# Mutating a minibinder against putative yosH

The target is putative yosH, with this sequence: MKFYEVHEPYYALVKARDKDEAIKLYTELVADDGSLHEETKEVSRDYALIRFGRALGEDKELMPVEKVIDEFNDEQNNILLIDGSLI

The minibinder starts as: QSIRRIGRPPVEIDVEEAERYIERLEKLGYGIESLKELGKNSPDKELRRAAAKIAAFMRAFARRESEKFKWELPESEEEIISLFELLLEKLQ

Predicted starting complex, target first:
């Protein structure tokens, strides 16, 4: 699995098999401003894990470490983080 | 699986004002789906960005479960209104 960040139009951290799958998922769930191929950047696994594990949720709490690891490591395409209440 | 939402302080948006802007766009023929189409396809990047953001706003607004609507994204109420005004200016 690979990891992608999108900053515009809205922030997301995406786990997906490749860039095209990341863009498809972001478009379906978040938005599409026609520039997603330029806006979607692959990030390292280490960077993505740190961003995911340190993010405070809507409840202002960190996710338990075991749950972070389980969700991060599964082999399914998913949006790991999204800015605000888009979906 | 769940999606982790980064927590943001909500910004309250005047529901009646939002409804008036949405109605103005709809009278010009623009709803959620046509704004999504503009967001993907317009040659004007500023228009694409605004259309994409307002389409997302309208989707969230349509799904609100209370008389109040709170927008939990980086835009303030003033910024949301500015995006509506930009769309109306460009699309009329």
């Amino acid at each position: 699995m690979k990891f992608y960040e999108v900053h515009e139009p809205y922030y997301a951290l995406v786990k997906a098999r490749d860039k095209d799958e990341a863009i498809k998922l972001y478009t379906e769930l978040v938005a599409d401003d026609g520039s997603l191929h330029e806006e979607t950047k692959e990030v390292s696994r280490d960077y993505a894990l740190i961003r995911f594990g340190r993010a405070l949720g809507e409840d202002k709490e960190l996710m338990p470490v075991e749950k972070v690891i389980d969700e991060f490591n599964d082999e399914q395409n998913n949006i790991l983080l999204i800015d605000g209440s888009l979906i | 699986q769940s999606i982790r939402r980064i927590g943001r302080p909500p910004v309250e948006i005047d529901v009646e004002e939002a409804e008036r802007y949405i109605e103005r766009l709809e009278k010009l023929g623009y709803g959620i789906e046509s704004l999504k189409e503009l967001g993907k396809n317009s040659p004007d990047k500023e228009l694409r960005r605004a259309a994409a953001k307002i389409a997302a706003f309208m989707r969230a607004f349509a799904r609100r479960e209370s008389e109040k609507f709170k927008w939990e994204l980086p835009e303030s109420e003033e910024e949301i209104i500015s995006l509506f005004e930009l769309l109306l200016e460009k699309l009329q």

All structures and binding effects here come from computation, not from measurement.

## Round 1: E19D

Binder Glu19, in the first helix, has no steady contact with the target. Is E19D bad news for binding? No, the prediction is neutral. Aspartate makes no steady contact either, which probably explains the indifference, and the starting design remains the parent sequence.

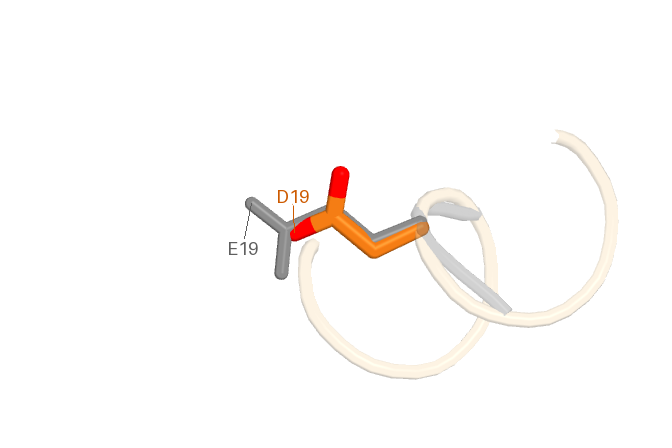
E19D, with the old binder overlaid on the new pose, the old side chain gray and the new one orange; target residues, blue in close-ups, are too distant to appear. In every panel, a dashed line is a polar contact in that particular model; only those that persist from model to model count as bonds in the text.

## Round 2: R48Y and R59P

In the binder's third helix, Arg48 hydrogen-bonds to target Ser35 and the Asp33 backbone, and Arg59 to the target's Val30 backbone. What do R48Y and R59P mean for target engagement? It is predicted to weaken, so both are dropped.

No reliable bound arrangement emerges. Lost hydrogen bonds or proline's tendency to break helices could be responsible.

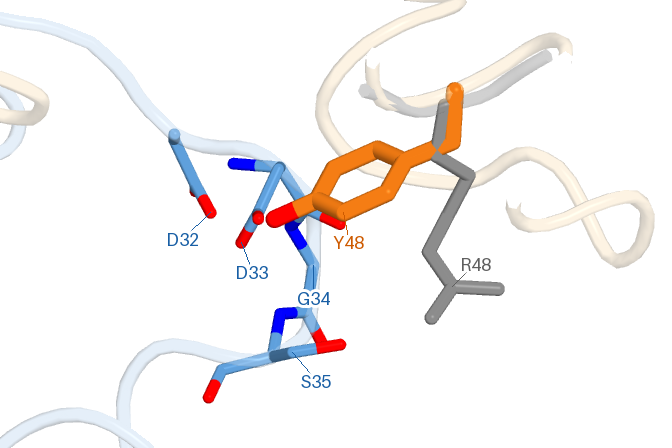
R48Y overlaid on the earlier pose, beside target Asp32, Asp33, Gly34 and Ser35.

## Round 3: R5F

Arg5, on the binder's first strand, rests against target Glu58 and Ile82 and pairs backbones with Glu58. How does R5F affect binding strength? Computed strength decreases, and the parent sequence stands.

The variant cannot be placed with confidence, so contacts offer no explanation.

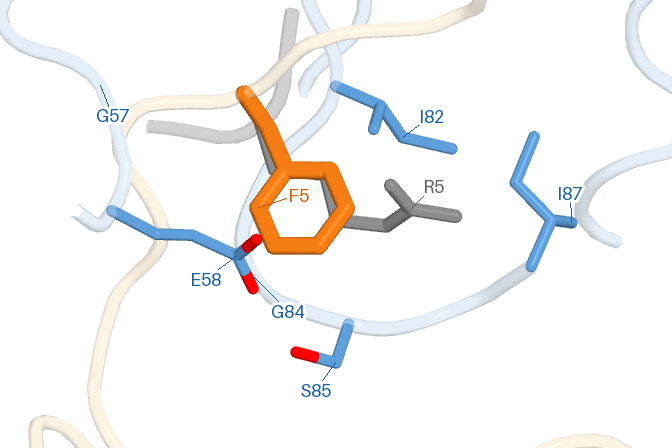
R5F overlaid on the earlier pose, near target Glu58, Ile82 and Ser85.

## Round 4: G7P

Binder Gly7 sits in a loop, grazing target Leu56, Gly57, Glu58 and Lys60. Does G7P spell trouble? No, good news: predicted binding rises, and G7P joins the parent sequence.

Proline only brushes target Leu56. Elsewhere, binder Glu72 gains a backbone hydrogen bond with target Ser85, while binder Arg5 stops leaning on target Glu58. Proline may help by stiffening the loop.

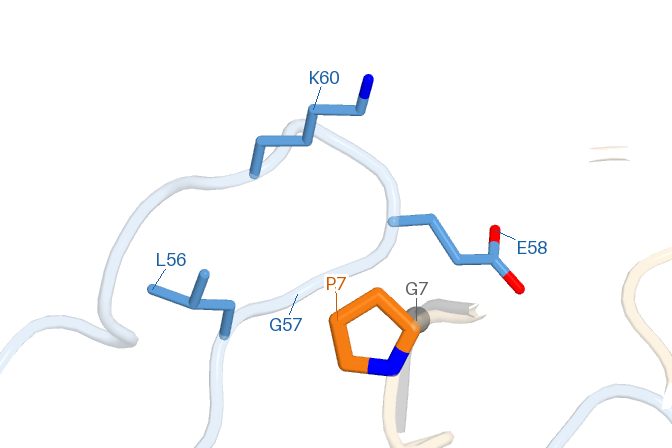
G7P beside target Leu56, Gly57, Glu58 and Lys60.

## Round 5: K53L and E72N

Binder Lys53, in the third helix, lies against target Pro9 and Tyr10, while binder loop residue Glu72 pairs backbones with target Ser85. What should we expect from K53L and E72N? Engagement is predicted to be far weaker, and neither is kept.

With no dependable pose and both positions changed, this round cannot assign the cause.

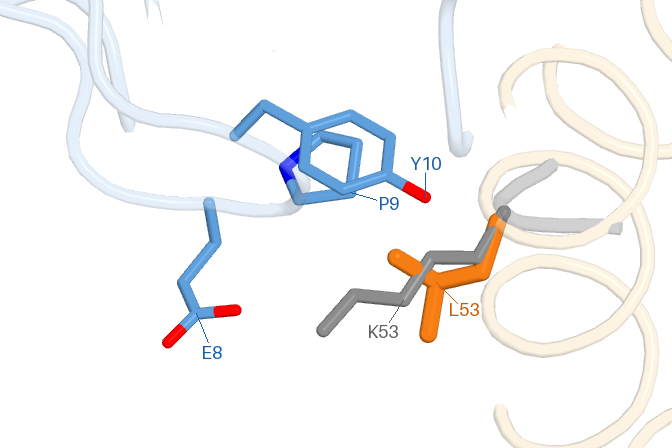
K53L with target Glu8, Pro9 and Tyr10.

## Round 6: I6T

Ile6, on the binder's strand, nestles against target Tyr11 and Ile82 and forms backbone hydrogen bonds with target Ile82 and Gly84. What is the impact of I6T? Modelled binding strength falls, so isoleucine stays.

The pose is uncertain, but the smaller, more polar threonine plausibly covers target Tyr11 less well.

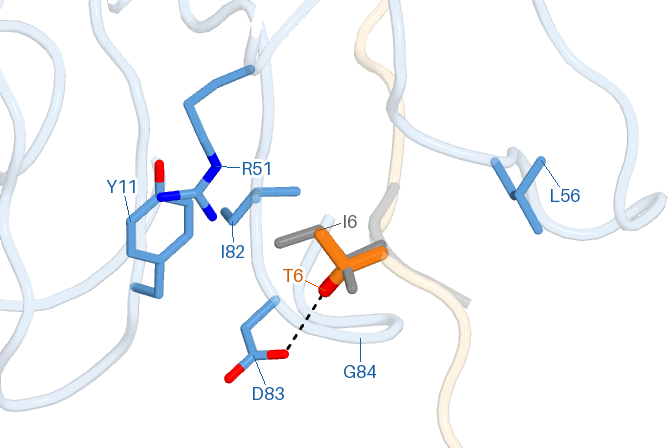
I6T among target residues including Tyr11, Ile82 and Gly84.

## Round 7: R8E and K40R

Binder loop residue Arg8 forms a salt bridge with target Asp83, and Lys40, in the binder's second helix, touches target Asp32. Are R8E and K40R bad news? No, predicted binding is about the same, and the parent sequence is unchanged.

Arg40 keeps its predecessor's contact. Glu8 brings a like charge near target Asp83, yet packs against it and Gly84, perhaps offsetting the lost attraction.

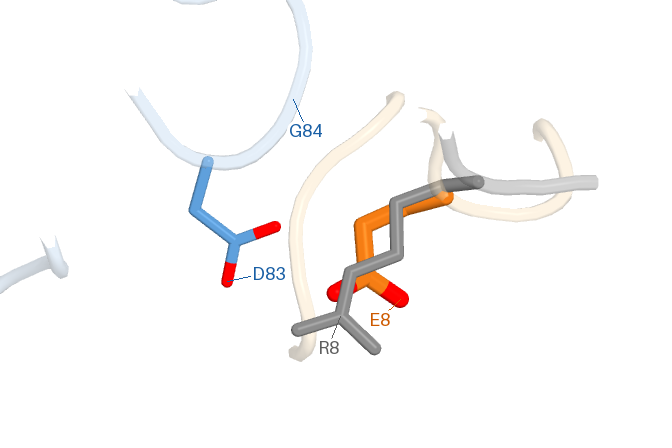
R8E next to target Asp83 and Gly84.

## Round 8: A56V and E72K

Ala56, in the binder's third helix, hardly reaches target Tyr10 and Val30, and binder Glu72 bonds to the target's Ser85 backbone. What follows from A56V and E72K? Stronger engagement is predicted, and both are carried forward.

Val56 now meets target Tyr10, and Lys72 packs against target Ser85 while keeping the backbone bond. Binder Arg49 also settles against target Pro9 and Asp33. A snugger fit may explain the gain, though neither mutation is tested alone.

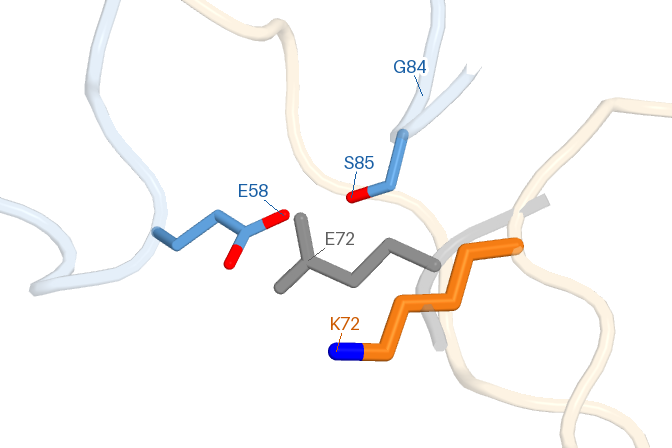
E72K with target Glu58, Gly84 and Ser85.

## Round 9: Q1N and R5F

Binder Gln1 hydrogen-bonds to target Asp74, Gln76 and Asn78, and binder Arg5 contacts target Ile82. How do Q1N and R5F change binding strength? It is essentially unaffected in the prediction, and neither is adopted.

The shorter Asn1 keeps only the hydrogen bond to target Gln76, while Phe5 spreads over target Glu58, Ile82, Gly84 and Ser85. Gains and losses may cancel. Given round 3, the effect of R5F seems to depend on the surrounding sequence.

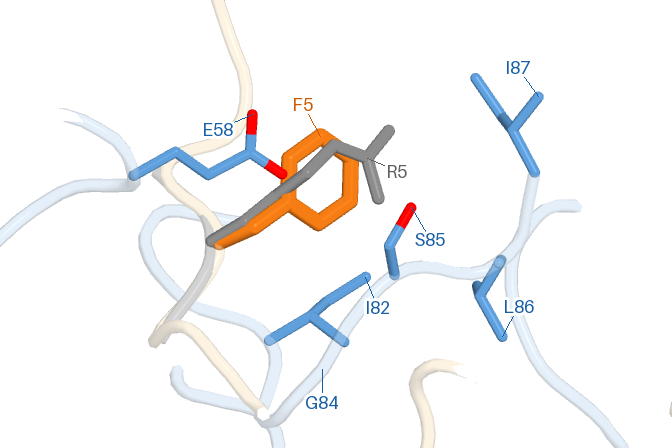
R5F amid target residues including Glu58, Ile82, Gly84 and Ser85.

## Round 10: E75R

Binder loop residue Glu75 lies against target Tyr10 and hydrogen-bonds to it. Does E75R hurt? Yes, predicted binding suffers, so glutamate stays.

Arg75 instead forms a salt bridge with target Glu8 and a hydrogen bond to the Pro9 backbone. Both it and binder Pro74 lose contact with target Tyr10, suggesting that holding this ring matters more than adding charge pairs.

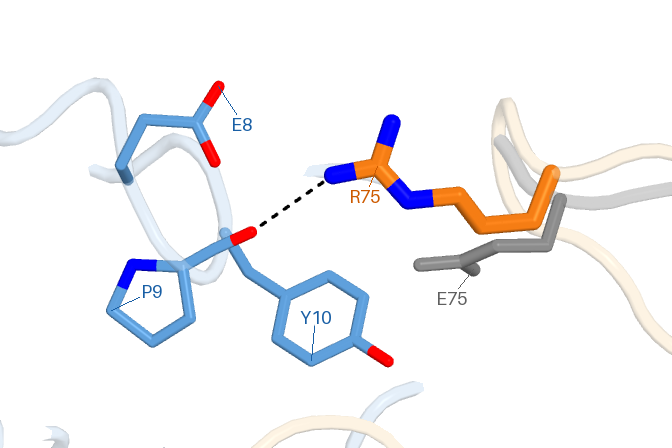
E75R near target Glu8, Pro9 and Tyr10.

## Round 11: I6S and R8F

Binder Ile6 presses on target Tyr11 and Ile82, while binder Arg8 pairs with target Asp83 and touches Gly84. Where do I6S and R8F leave engagement? It is predicted to be much weaker, and both are discarded.

Ser6 retains the backbone bonds but loses the packing. Phe8 touches target Asp83 and Gly84 without a salt bridge. Shrinking position 6 is a plausible cause, echoing I6T, but R8F may contribute.

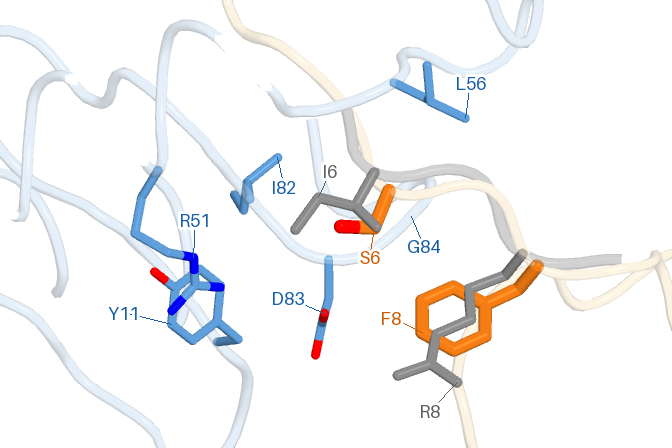
I6S and R8F with target residues including Tyr11, Ile82, Asp83 and Gly84.

## Round 12: I6R

Binder Ile6 offers a hydrophobic surface to target Tyr11 and Ile82. What does I6R do to binding strength? The computed strength holds about level, and the parent sequence keeps isoleucine.

Arg6 preserves the backbone bonds and the contact with target Tyr11. It adds a salt bridge to target Asp83 but approaches the like charge of target Arg51. Its long hydrocarbon stem can apparently stand in for isoleucine in a way that short polar side chains cannot.

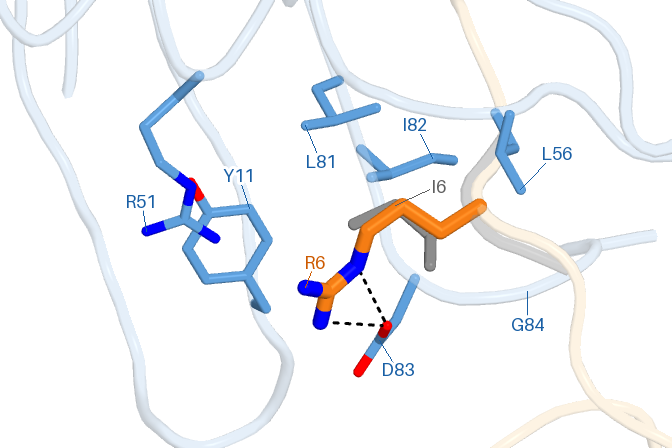
I6R among target residues including Tyr11, Arg51 and Asp83.

## Round 13: S2N and L73G

In the binder's loops, Ser2 makes a backbone hydrogen bond to target Asn78, and Leu73 contacts target Tyr10, Gly84 and Leu86. Are S2N and L73G a setback? No, predicted binding improves, and both enter the parent sequence.

Asn2 adds a hydrogen bond to target Glu71, while Gly73 merely skims target Leu86. Binder Arg5 gains contacts with target Gly84 and Ile87, and binder Arg49 a salt bridge with target Glu39. These gains may outweigh the lost leucine packing, though the credit cannot be divided between the mutations.

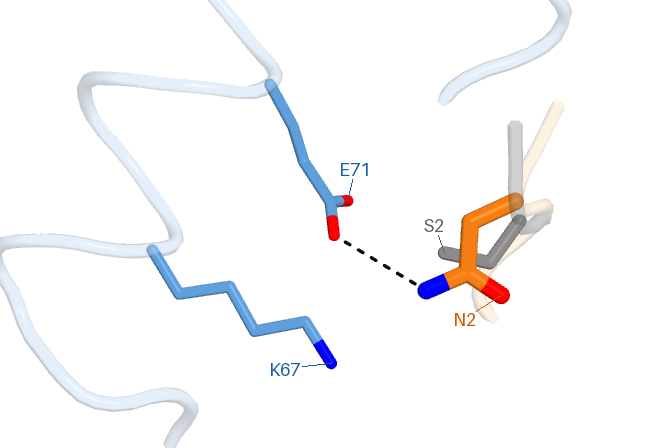
S2N beside target Lys67 and Glu71.

## Round 14: K53L and K72R

Binder Lys53 rests on target Pro9 and Tyr10, and binder Lys72 holds target Ser85. What consequence do K53L and K72R have? Far weaker engagement is predicted, so the parent sequence stands.

Neither new residue keeps a steady contact. Binder Gly39, Arg48 and Arg49 also lose interactions with target Gly34, Ser35 and Glu8, respectively, suggesting a disturbance across the helical face.

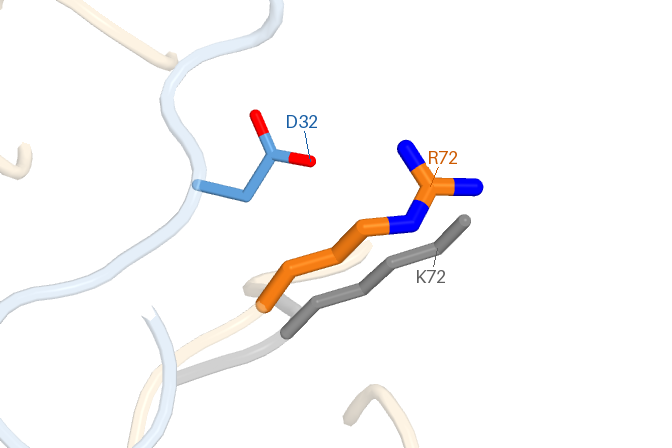
K72R and target Asp32, with the old binder overlaid on the new pose.

## Round 15: K72R

Binder Lys72 touches target Ser85 and pairs backbones with it. What impact does K72R have alone? Modelled binding strength hardly moves, and lysine is retained.

Arginine preserves both interactions. This points to K53L as the likely source of round 14's loss, and perhaps round 5's. Branched leucine may fit against target Pro9 and Tyr10 less well than flexible lysine.

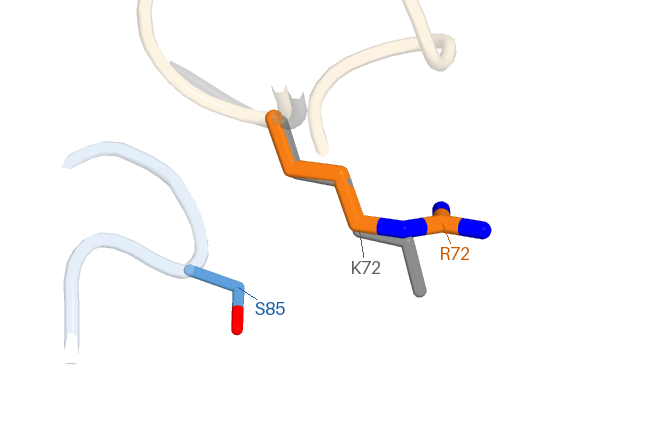
K72R alongside target Ser85.

## Round 16: I3M and A52S

Binder loop residue Ile3 sits on target Ile79 and Ile82, and Ala52, in the binder's third helix, abuts target Asp33. Are I3M and A52S bad news? Yes, predicted binding declines, and neither is kept.

Met3 additionally reaches target Leu29 and Ile87, and Ser52 still touches target Asp33. However, binder Gln1 and Asn2 lose interactions with target Asn78, so the extra reach may come at the neighbours' expense. A52S could also matter.

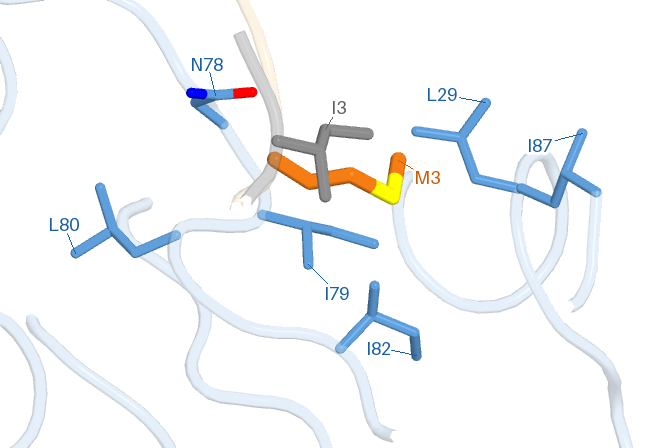
I3M with target residues including Leu29, Ile79, Ile82 and Ile87.

## Round 17: Q1S and R48I

Binder Gln1 contacts target Gln76, Asn77 and Asn78, while binder Arg48 hydrogen-bonds to target Asp33 and Ser35. How should engagement respond to Q1S and R48I? It is expected to weaken, and both are set aside.

Ser1 has no lasting contact, and Ile48 touches target Asp33 without hydrogen bonding. Binder Arg49 also loses its salt bridge with target Glu8. Lost polar contacts at either site could explain the decline.

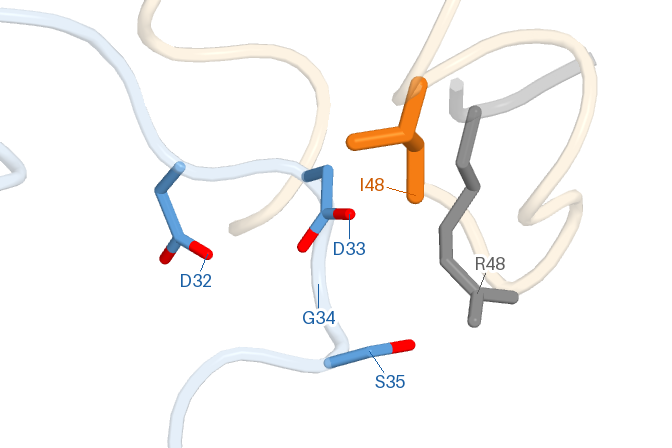
R48I facing target Asp32, Asp33, Gly34 and Ser35.

## Round 18: A52L and E75R

Binder Ala52 fits against target Asp33, and binder Glu75 holds target Tyr10. What happens to binding strength with A52L and E75R? It drops sharply in the prediction, leaving the parent sequence in place.

There is no trustworthy pose to inspect. E75R is already unfavorable in round 10, and bulky leucine may add crowding near target Asp33.

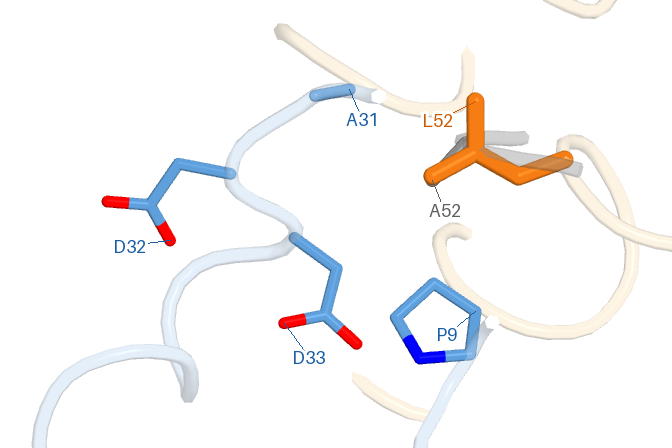
A52L near target Pro9, Ala31, Asp32 and Asp33.

## Round 19: P7R and W71Y

In the binder's loops, Pro7 now lies against target Gly57 and Glu58, and Trp71 against target Leu86. Do P7R and W71Y do harm? Yes, predicted binding suffers greatly, and neither is carried forward.

Arg7 contacts target Glu58 and Lys60, putting positive charges close together, while Tyr71 only grazes target Tyr10 and Leu86. Repulsion, a looser loop and reduced aromatic packing are all possible causes.

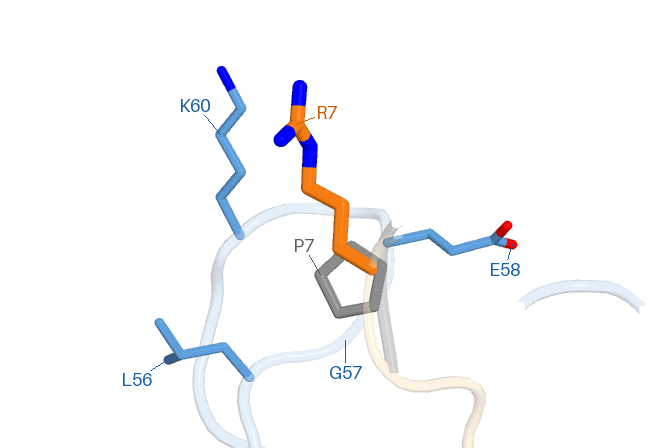
P7R beside target Leu56, Gly57, Glu58 and Lys60.

## What this target wants from a binder

The best design comes from round 13 and carries S2N, G7P, A56V, E72K and L73G. It is predicted to bind far better than the starting design, with a confidently modelled interface.

Its sequence is: QNIRRIPRPPVEIDVEEAERYIERLEKLGYGIESLKELGKNSPDKELRRAAAKIAVFMRAFARRESEKFKWKGPESEEEIISLFELLLEKLQ

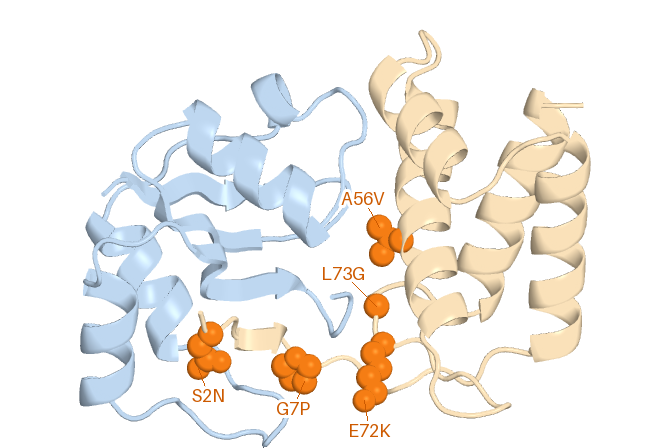
The final complex, with the target pale blue, the binder pale orange and side chains that differ from the start as orange spheres.

The predictions favor a binder strand in which Arg4 and Ile6 pair backbones with target Leu80, Ile82 and Gly84. Position 6 appears to need enough hydrocarbon to reach target Tyr11, as isoleucine and arginine have. Around the strand, the favored binder has polar Gln1 and Asn2 for hydrogen bonds, hydrophobic Ile3 against target Ile79 and Ile82, and rigid Pro7.

On the binder's third helix, the predictions favor Arg48 and Arg49 facing the acidic surface around target Asp33, with a small residue at position 52. Target Tyr10 is best surrounded by binder Lys53, Val56, Pro74 and Glu75. Binder Trp71 covers target Leu86, and either lysine or arginine suits position 72.

The predictions argue against short polar residues at binder position 6, leucine at 53 and arginine at 75. Paired mutations also cast doubt, less directly, on replacing Arg48, Pro7 or Trp71, enlarging Ala52, or putting proline in the third helix. New salt bridges alone do not ensure better predicted binding, especially when existing packing is lost.